The target is acyl-CoA thioesterase-1 from Rhodobacterales, and the binder is a nanobody, numbered sequentially along its chain.

Target sequence: MGKALAVGLFMGGPVWAEEVVVAALGDSLTHGYGLAPEKGFVPALERWLTAQGADVRLINAGVSGDTTQGGLARVGWTLTPEVDAMIVALGGNDVLRAIDPAVSRGNLAGIIEAARAQGVEILLVGMRAPLNYGAAYKEAFDGMYGALSEEYGVALAPDFFEGLRDVPTEEMGSVMQGDGLHPNAAGVERIVEALGPYVLQFVEGVD

Starting nanobody: QVQLQESGGGLVQPGGSLRLSCAASGTSRLGYNMGWYRQAPGKERELVASIDFFDKLYYAESVEGRFTISRDNVKNTLYLQMNSLKPEDTAMYYCRDFVTGSWGQGTQVTVSS

Co-folded model of the target and the binder:
């Protein structure tokens, strides 16, 4: 009652568009492990988007150590009524634990299905496996993100670490924490620079 | 902190093979950005092979086609498979973690008839 008849107002751009609330469902990379709160991925991405003129609010739903199963188990809690869209960046811990990619894919599919049931748009963020489990494992794991994007028609961004690809190998200490797994603050900024355009396009497409 | 330990060096005839291992110890984990260096007597330490976070590989021209770098994150170990060894490959071999800048203590490879 009362919402459907704003038809008389014809405005260009997002002037009457409300804030897009985006939940970032993820692991330690999303949570911001080892970093001051304002230096983590979610706050950095929000600042980047705001600087591009987007009217967004990001909810940090990162849990350190979470696998795709962990994300699936809590996706219902993440999908509160205020959430318009969700970024899903999971799979890194699945790789660390050598979880079968078929299991990881099934869990991600479940997350996508839960979001669709609530009318929430999904941006899936890729992850990659190293070759140490064999080429078949890597092919299955790396390929599941694109396959899910095609199957469900959800948006896809490149690998979470894409922004670090151009950093010379010998300079990785300038963008990574000492564990070699988590980015430092400078690394987060590079990651946001690479992923930001995909997130911006995604949020601009959310109704 | 990363503590690196190389192993697998030894004496081998020309044309032979060796597999070097680099293991992280203590509470440390191998990072994804690792390399193998070597230092022959009287020479500077040179990068032989490296692998980065994206599995991008580098090989020095002198070893390309003969050496293969790989890693096993389950065993927390970096490997260098060295085939078709030549006397010029004789050196102390070191692994390095590019994130921390840490070096191992080295393992000697000697190729002689």
């Amino acid at each position: 009652m009362g919402k459907a008849l704003a038809v008389g107002l014809f405005m260009g751009g997002p002037v009457w568009a409300e804030e897009v609330v985006v939940a970032a469902l993820g692991d330690s990379l999303t949570h911001g492990y080892g970093l001051a709160p304002e230096k983590g991925f979610v706050p950095a991405l929000e600042r980047w988007l705001t600087a591009q003129g987007a009217d967004v609010r990001l909810i940090n739903a990162g849990v350190s150590g979470d696998t795709t199963q962990g994300g699936l188990a809590r996706v219902g809690w993440t999908l509160t009524p205020e959430v318009d869209a969700m970024i899903v960046a999971l799979g890194g811990n699945d790789v660390l634990r050598a979880i079968d990619p078929a299991v990881s894919r099934g869990n991600l599919a479940g997350i996508i299905e839960a979001a669709r049931a609530q009318g929430v748009e999904i941006l899936l963020v890729g992850m990659r496996a190293p070759l140490n489990y064999g080429a078949a494992y890597k092919e299955a794991f790396d390929g599941m993100y694109g396959a899910l994007s095609e199957e469900y028609g959800v948006a896809l961004a490149p690998d979470f670490f894409e922004g670090l690809r151009d950093v010379p190998t010998e300079e990785m200490g300038s963008v990574m924490q000492g564990d070699g797994l988590h980015p430092n603050a400078a690394g987060v900024e590079r990651i946001v620079e690479a992923l930001g355009p995909y997130v911006l396009q995604f949020v601009e497409g959310v109704d | 902190q990363v503590q690196l330990q190389e192993s697998g060096g030894g004496l081998v005839q020309p044309g032979g093979s060796l597999r070097l291992s680099c293991a992280a110890s203590g509470t440390s984990r191998l990072g994804y950005n690792m390399g193998w260096y070597r230092q022959a007597p009287g020479k500077e330490r040179e990068l032989v092979a490296s692998i980065d976070f994206f599995d991008k590989l580098y090989y020095a021209e002198s070893v390309e086609g003969r050496f293969t770098i790989s890693r096993d994150n389950v065993k927390n170990t970096l490997y260098l498979q060295m085939n078709s060894l030549k006397p010029e490959d004789t050196a102390m071999y070191y692994c390095r973690d590019f994130v921390t800048g840490s070096w191992g203590q080295g393992t000697q490879v000697t190729v002689s008839s």

The site combines helix residues, including L164, R165, M172 and G173, with loop residues such as P130, F161, T169, E170, M176 and G180. Initially, the binder's F53 and F54 lie against the target's F161, while its F98 rests on T169 and E170 and its V99 on the stretch from M172 to G180. All structures and binding changes here are computed predictions, not observations.

Will the target be bound less tightly after N33Y? Yes, less tightly, the model predicts. The binder's N33, in CDR1, sits against the target's M172, and with tyrosine no reliable pose emerges. The ring may be too bulky, and the starting design remains the current lead.

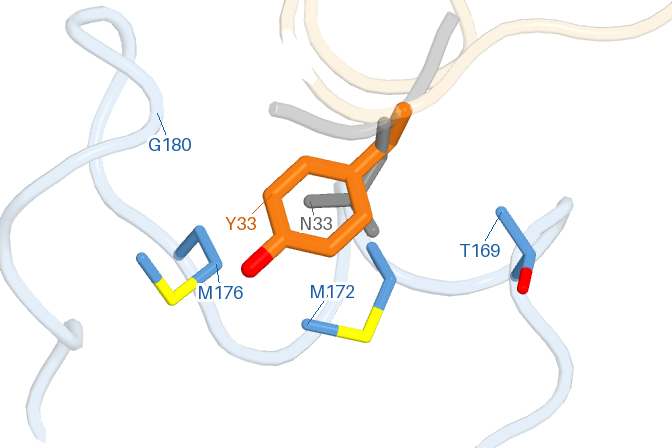
N33Y near the target's T169, M172, M176 and G180, with the old side chain gray, the new one orange and target residues blue. In every panel, a dashed line is a polar contact in that particular model; some don't hold up in repeat predictions, and the text doesn't count them.

Does F53M give the target a stronger partner than the current lead? Yes, a stronger predicted partner. In CDR2, F53 touches the target's F161; methionine keeps that contact and also reaches M172 and M176. A flexible, nonpolar chain probably follows this greasy surface better than a rigid ring. F53M is carried forward.

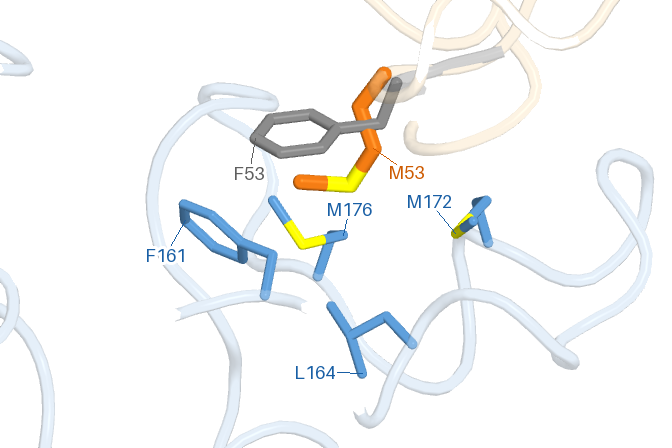
F53M with the target's F161, L164, M172 and M176.

What does F54V/V99L do to predicted affinity? It lowers it sharply. The binder's F54 covers the target's F161, L164 and R165, and its V99, in CDR3, nestles against M172, M176, G178 and G180. The variant has no dependable pose. Shrinking the first side chain or enlarging the second could spoil the fit, but this step cannot separate them.

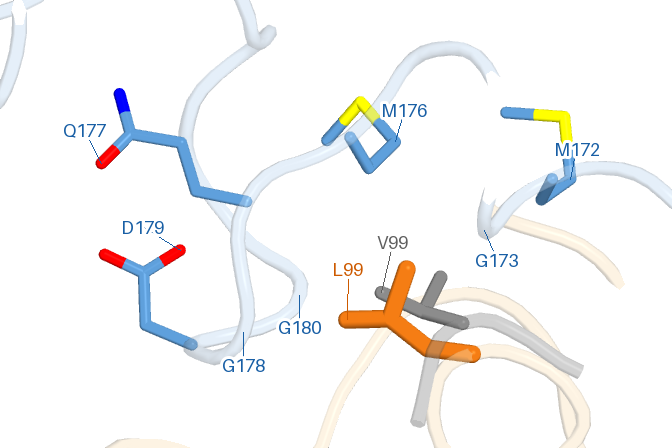
V99L beside the target's M172, G173 and M176 through G180.

Is it true that G31T/M34T would leave binding unaffected? No, predicted binding rises. Neither CDR1 position had a steady target contact. Now T31 touches the target's G180, T34 still makes none, and the binder's F54 gains M172. The added packing may help, though neither change can be credited alone. Both join the current lead.

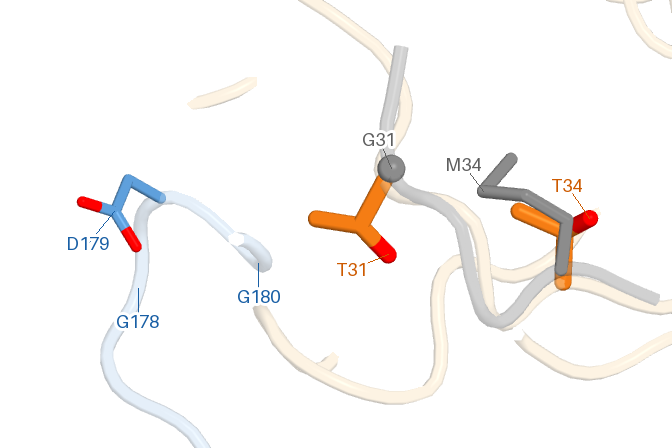
G31T/M34T with the target's G178, D179 and G180.

How does Y58K affect target engagement? Probably no change in predicted engagement. Y58, in CDR2, has no lasting contact, whereas lysine forms a salt bridge with the target's E170. An exposed charge pair may barely repay the cost of displacing water. The current lead keeps tyrosine.

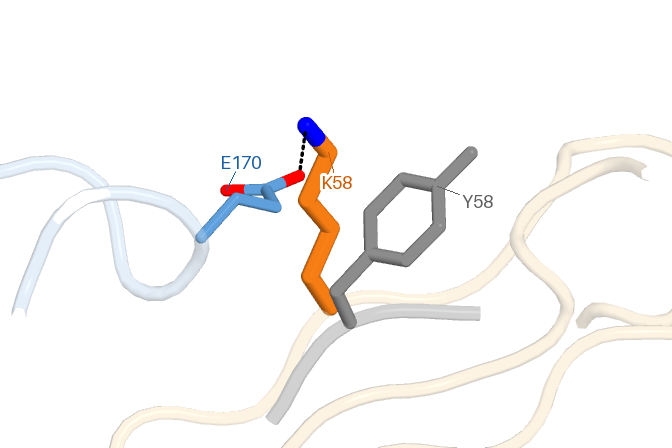
Y58K and the target's E170.

Is the F98Y variant likely to gain or lose affinity? It is predicted to lose affinity. Both rings rest on the target's T169 and E170, but tyrosine lacks the backbone-to-backbone hydrogen bond that F98 makes with G173. The added hydroxyl may nudge CDR3 out of position, and F98 stays.

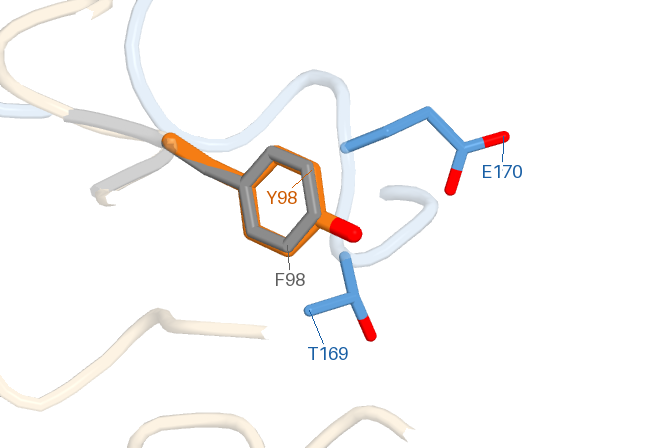
F98Y against the target's T169 and E170.

Will the modelled hold on the target be looser after V99Y? Yes, far looser. Valine fits against the target's M172, M176, G178 and G180, while tyrosine yields no trustworthy pose. Glycines let a partner approach the backbone closely, which probably leaves little room for a ring.

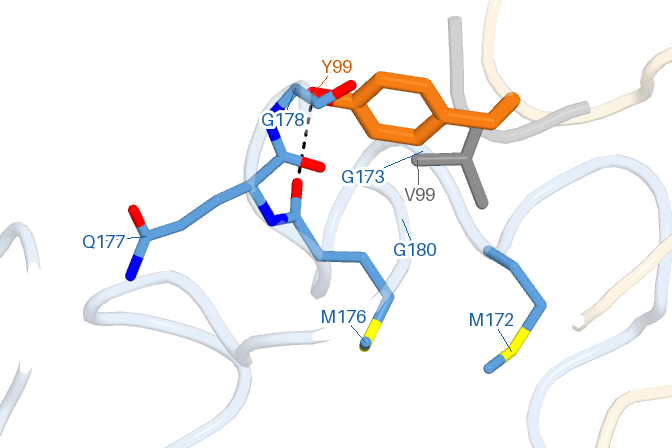
V99Y near the target's M172, G173, M176, G178 and G180.

Would F98Q make a stronger partner than the current lead? No, a much weaker one in the prediction. Glutamine still touches the target's T169 and E170, but the backbone bond to G173 disappears, as does the contact between the binder's F54 and M172. A flexible polar chain seems a poor substitute for the phenyl ring in steadying this loop.

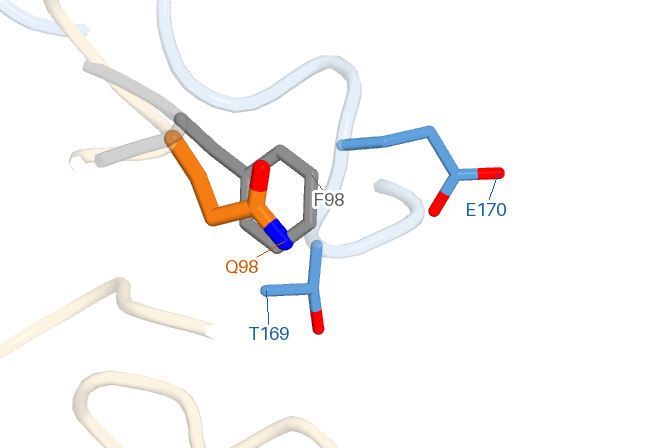
F98Q against the target's T169 and E170.

What happens to computed affinity with F54Y? It falls steeply. In the current lead, F54 lies among the target's R128, F161, L164, R165 and M172, and its backbone hydrogen-bonds to R128. With tyrosine, the model cannot settle on a pose. The pocket apparently fits phenylalanine too closely to accept an extra hydroxyl.

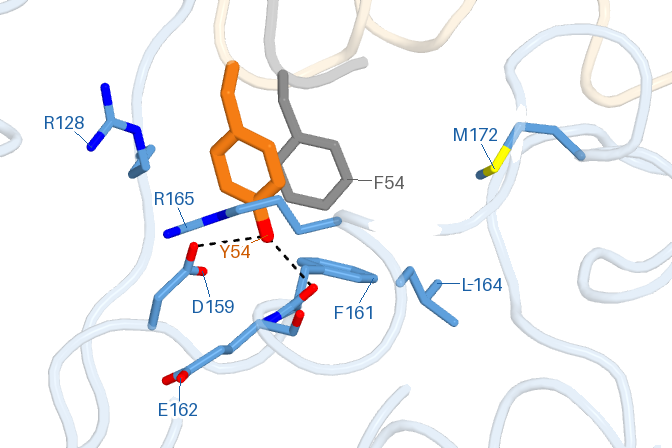
F54Y among the target's R128, F161, L164, R165 and M172.

Would F54E leave binding as it is? No, predicted binding drops greatly. Glutamate might in principle pair with the target's R128 or R165, yet no convincing pose results. It removes the ring that covers F161 and L164, and burying a charge there is probably costly.

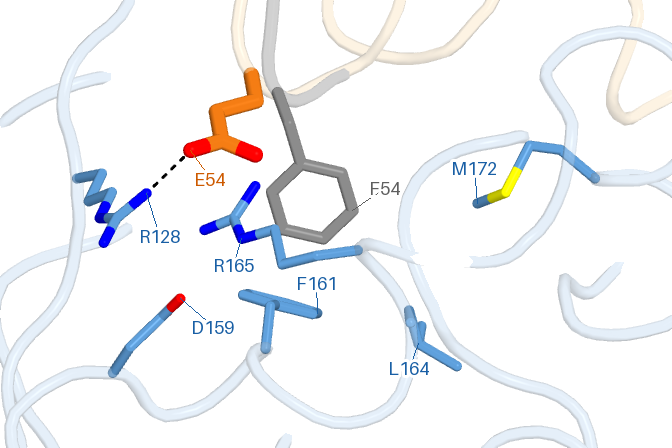
F54E near the target's R128, D159, F161, L164 and R165.

What does T31Y/S50N mean for target engagement? Probably weaker engagement, by the model's estimate. Position 31 trades the target's G180 for F161 and a hydrogen bond to the R128 backbone, while position 50, in CDR2, still only grazes T169. The binder's L30 gains V95, L96 and P130, but its D52 loses T169, F54 loses M172, and K56 loses a hydrogen bond to the R165 backbone. This suggests a shifted binder, with neither change separately to blame.

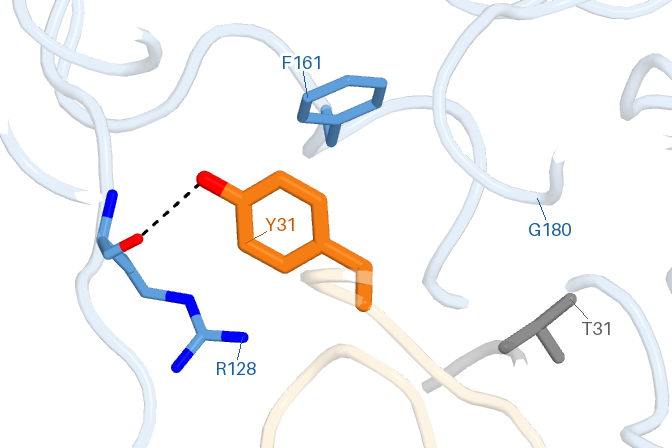
T31Y with the target's R128, F161 and G180, the old binder laid onto the new pose.

Should the S50D variant gain or lose affinity? It is expected to lose a great deal. Serine only brushes the target's T169, yet aspartate leaves no credible pose. So slight a contact explains little, though the spot may be too cramped for a larger, charged group.

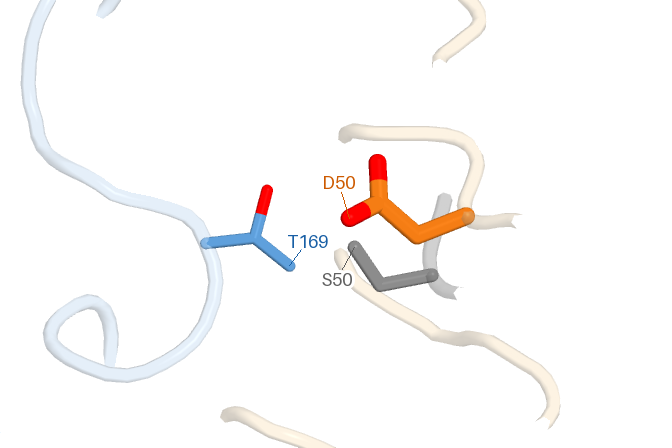
S50D beside the target's T169.

Will the target be held less tightly after D52N? No, more tightly, according to the model. In CDR2, aspartate simply rests on the target's T169; asparagine also hydrogen-bonds to it, and the binder's V99 gains G173. The neutral amide can donate a hydrogen bond and is easier to bury. That apparently outweighs the loss of the binder's M53 contact with F161, F54 contact with M172 and K56 bond to R165. D52N enters the current lead.

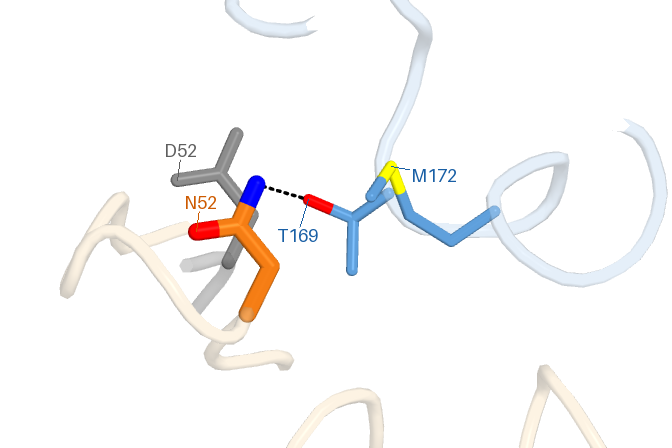
D52N with the target's T169 and M172.

Does V99R offer the target a stronger partner? No, a far weaker predicted one. Valine now touches the target's M172, G173, M176, G178 and G180, and arginine gives no reliable pose. A long, charged chain seems ill suited to this snug hollow, even with the target's D179 nearby.

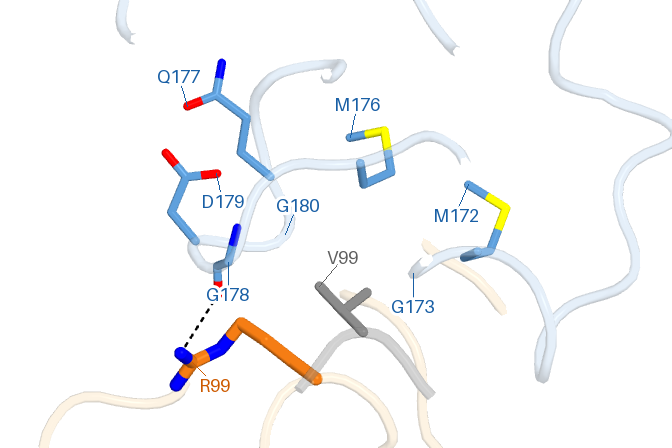
V99R near the target's M172, G173 and M176 through G180.

What does N33V do to modelled affinity? It lowers it greatly. Valine keeps the target's M172 and adds T169; the binder's Y32 gains L181 and M53 regains F161, while V99 loses G173. These contacts do not explain so large a drop. Since tyrosine also fares poorly here, asparagine's small polar amide may matter.

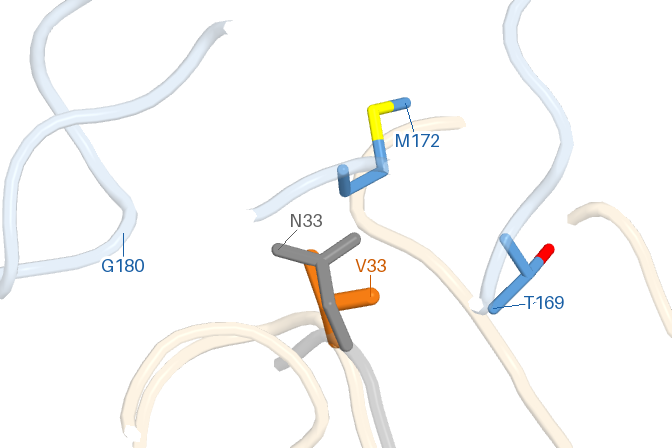
N33V with the target's T169, M172 and G180.

Is binding indifferent to F54M? No, predicted binding falls a long way. Phenylalanine covers the target's F161, L164 and R165, whereas methionine produces no dependable pose. Being nonpolar is apparently not enough, and the ring's flat shape probably counts too.

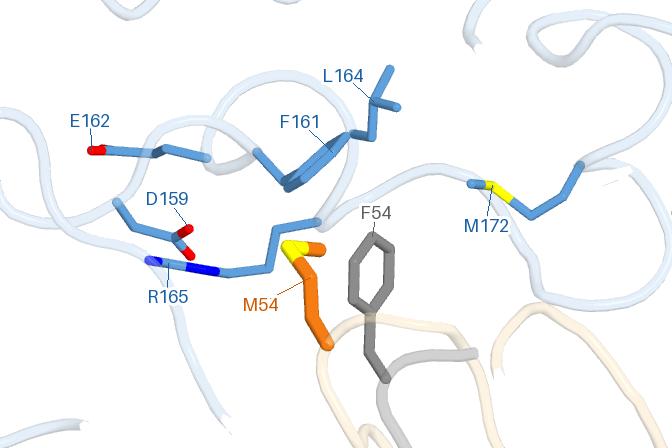
F54M among the target's F161, L164, R165 and M172.

What follows from S50T/F98H for target engagement? Probably much weaker engagement, as computed. Threonine makes firmer contact with the target's T169, and the binder's Y32 gains L181. Histidine stays on T169 and E170 but lacks the backbone bond to G173. That echoes the other replacements of F98, although either change could contribute.

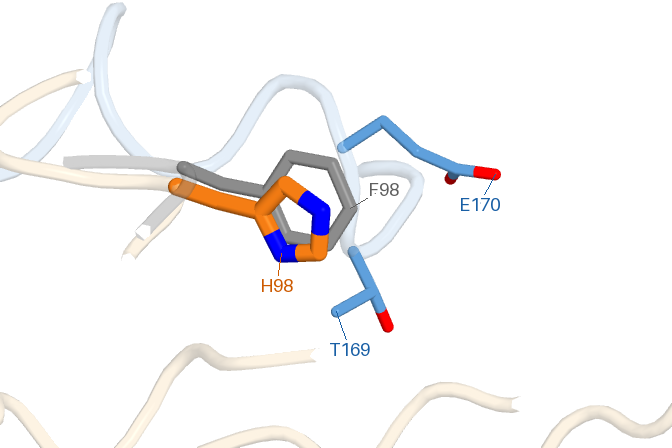
F98H against the target's T169 and E170.

Is the S50I/V99T variant likely to gain or lose affinity? It is predicted to lose heavily, and no trustworthy pose emerges. Isoleucine adds bulk where serine skims the target's T169, and threonine puts a hydroxyl where valine meets M172, M176 and the neighbouring glycines. Either could be responsible, and the current lead stands.

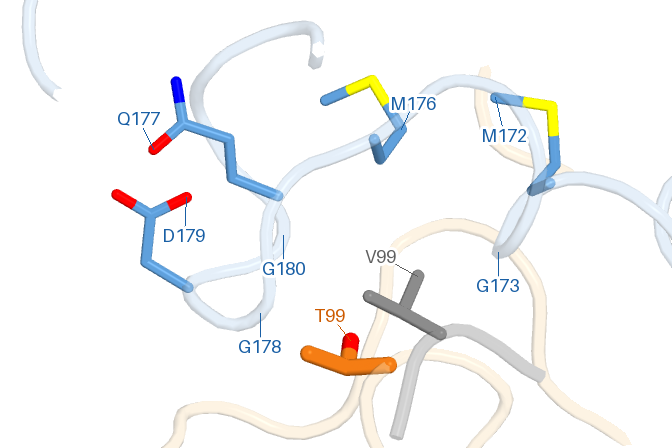
V99T near the target's M172, G173 and M176 through G180, the variant laid onto the earlier design's pose.

The best design overall carries G31T/M34T/D52N/F53M. Its predicted binding is far better than that of the starting nanobody, and its interface is modelled with confidence.

Final nanobody: QVQLQESGGGLVQPGGSLRLSCAASGTSRLTYNTGWYRQAPGKERELVASINMFDKLYYAESVEGRFTISRDNVKNTLYLQMNSLKPEDTAMYYCRDFVTGSWGQGTQVTVSS

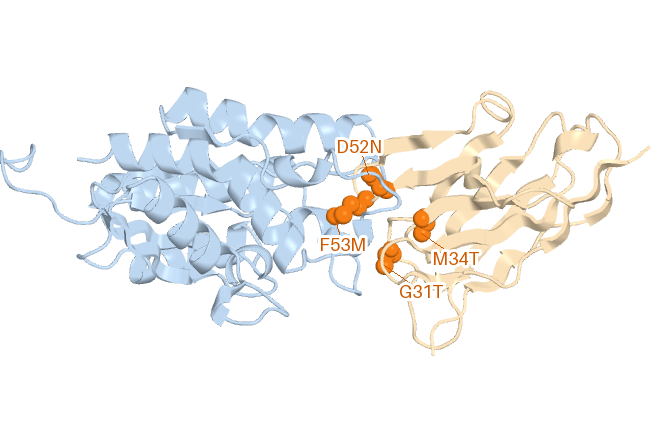
The whole final complex, with the target pale blue, the binder pale orange and side chains that differ from the start as orange spheres.

For this target, the predictions favor a closely fitted nonpolar core on the binder: phenylalanine at 54 against the target's F161, L164 and R165, flexible methionine at 53 against M172 and M176, and compact valine at 99 against the methionines and glycines from M172 to G180. They also favor phenylalanine at 98, over T169 and E170, with its backbone bonded to G173.

Around that core, the predictions prefer small, neutral, polar side chains: asparagine at 52 bonding to the target's T169, asparagine at 33 beside M172, serine at 50, and threonine at 31 near G180, tested together with threonine at 34. They argue against bulk or charge at 50 and 99, and against replacing either phenylalanine, even with tyrosine. Extra contacts alone, including a salt bridge from 58 to E170, do not guarantee better predicted binding.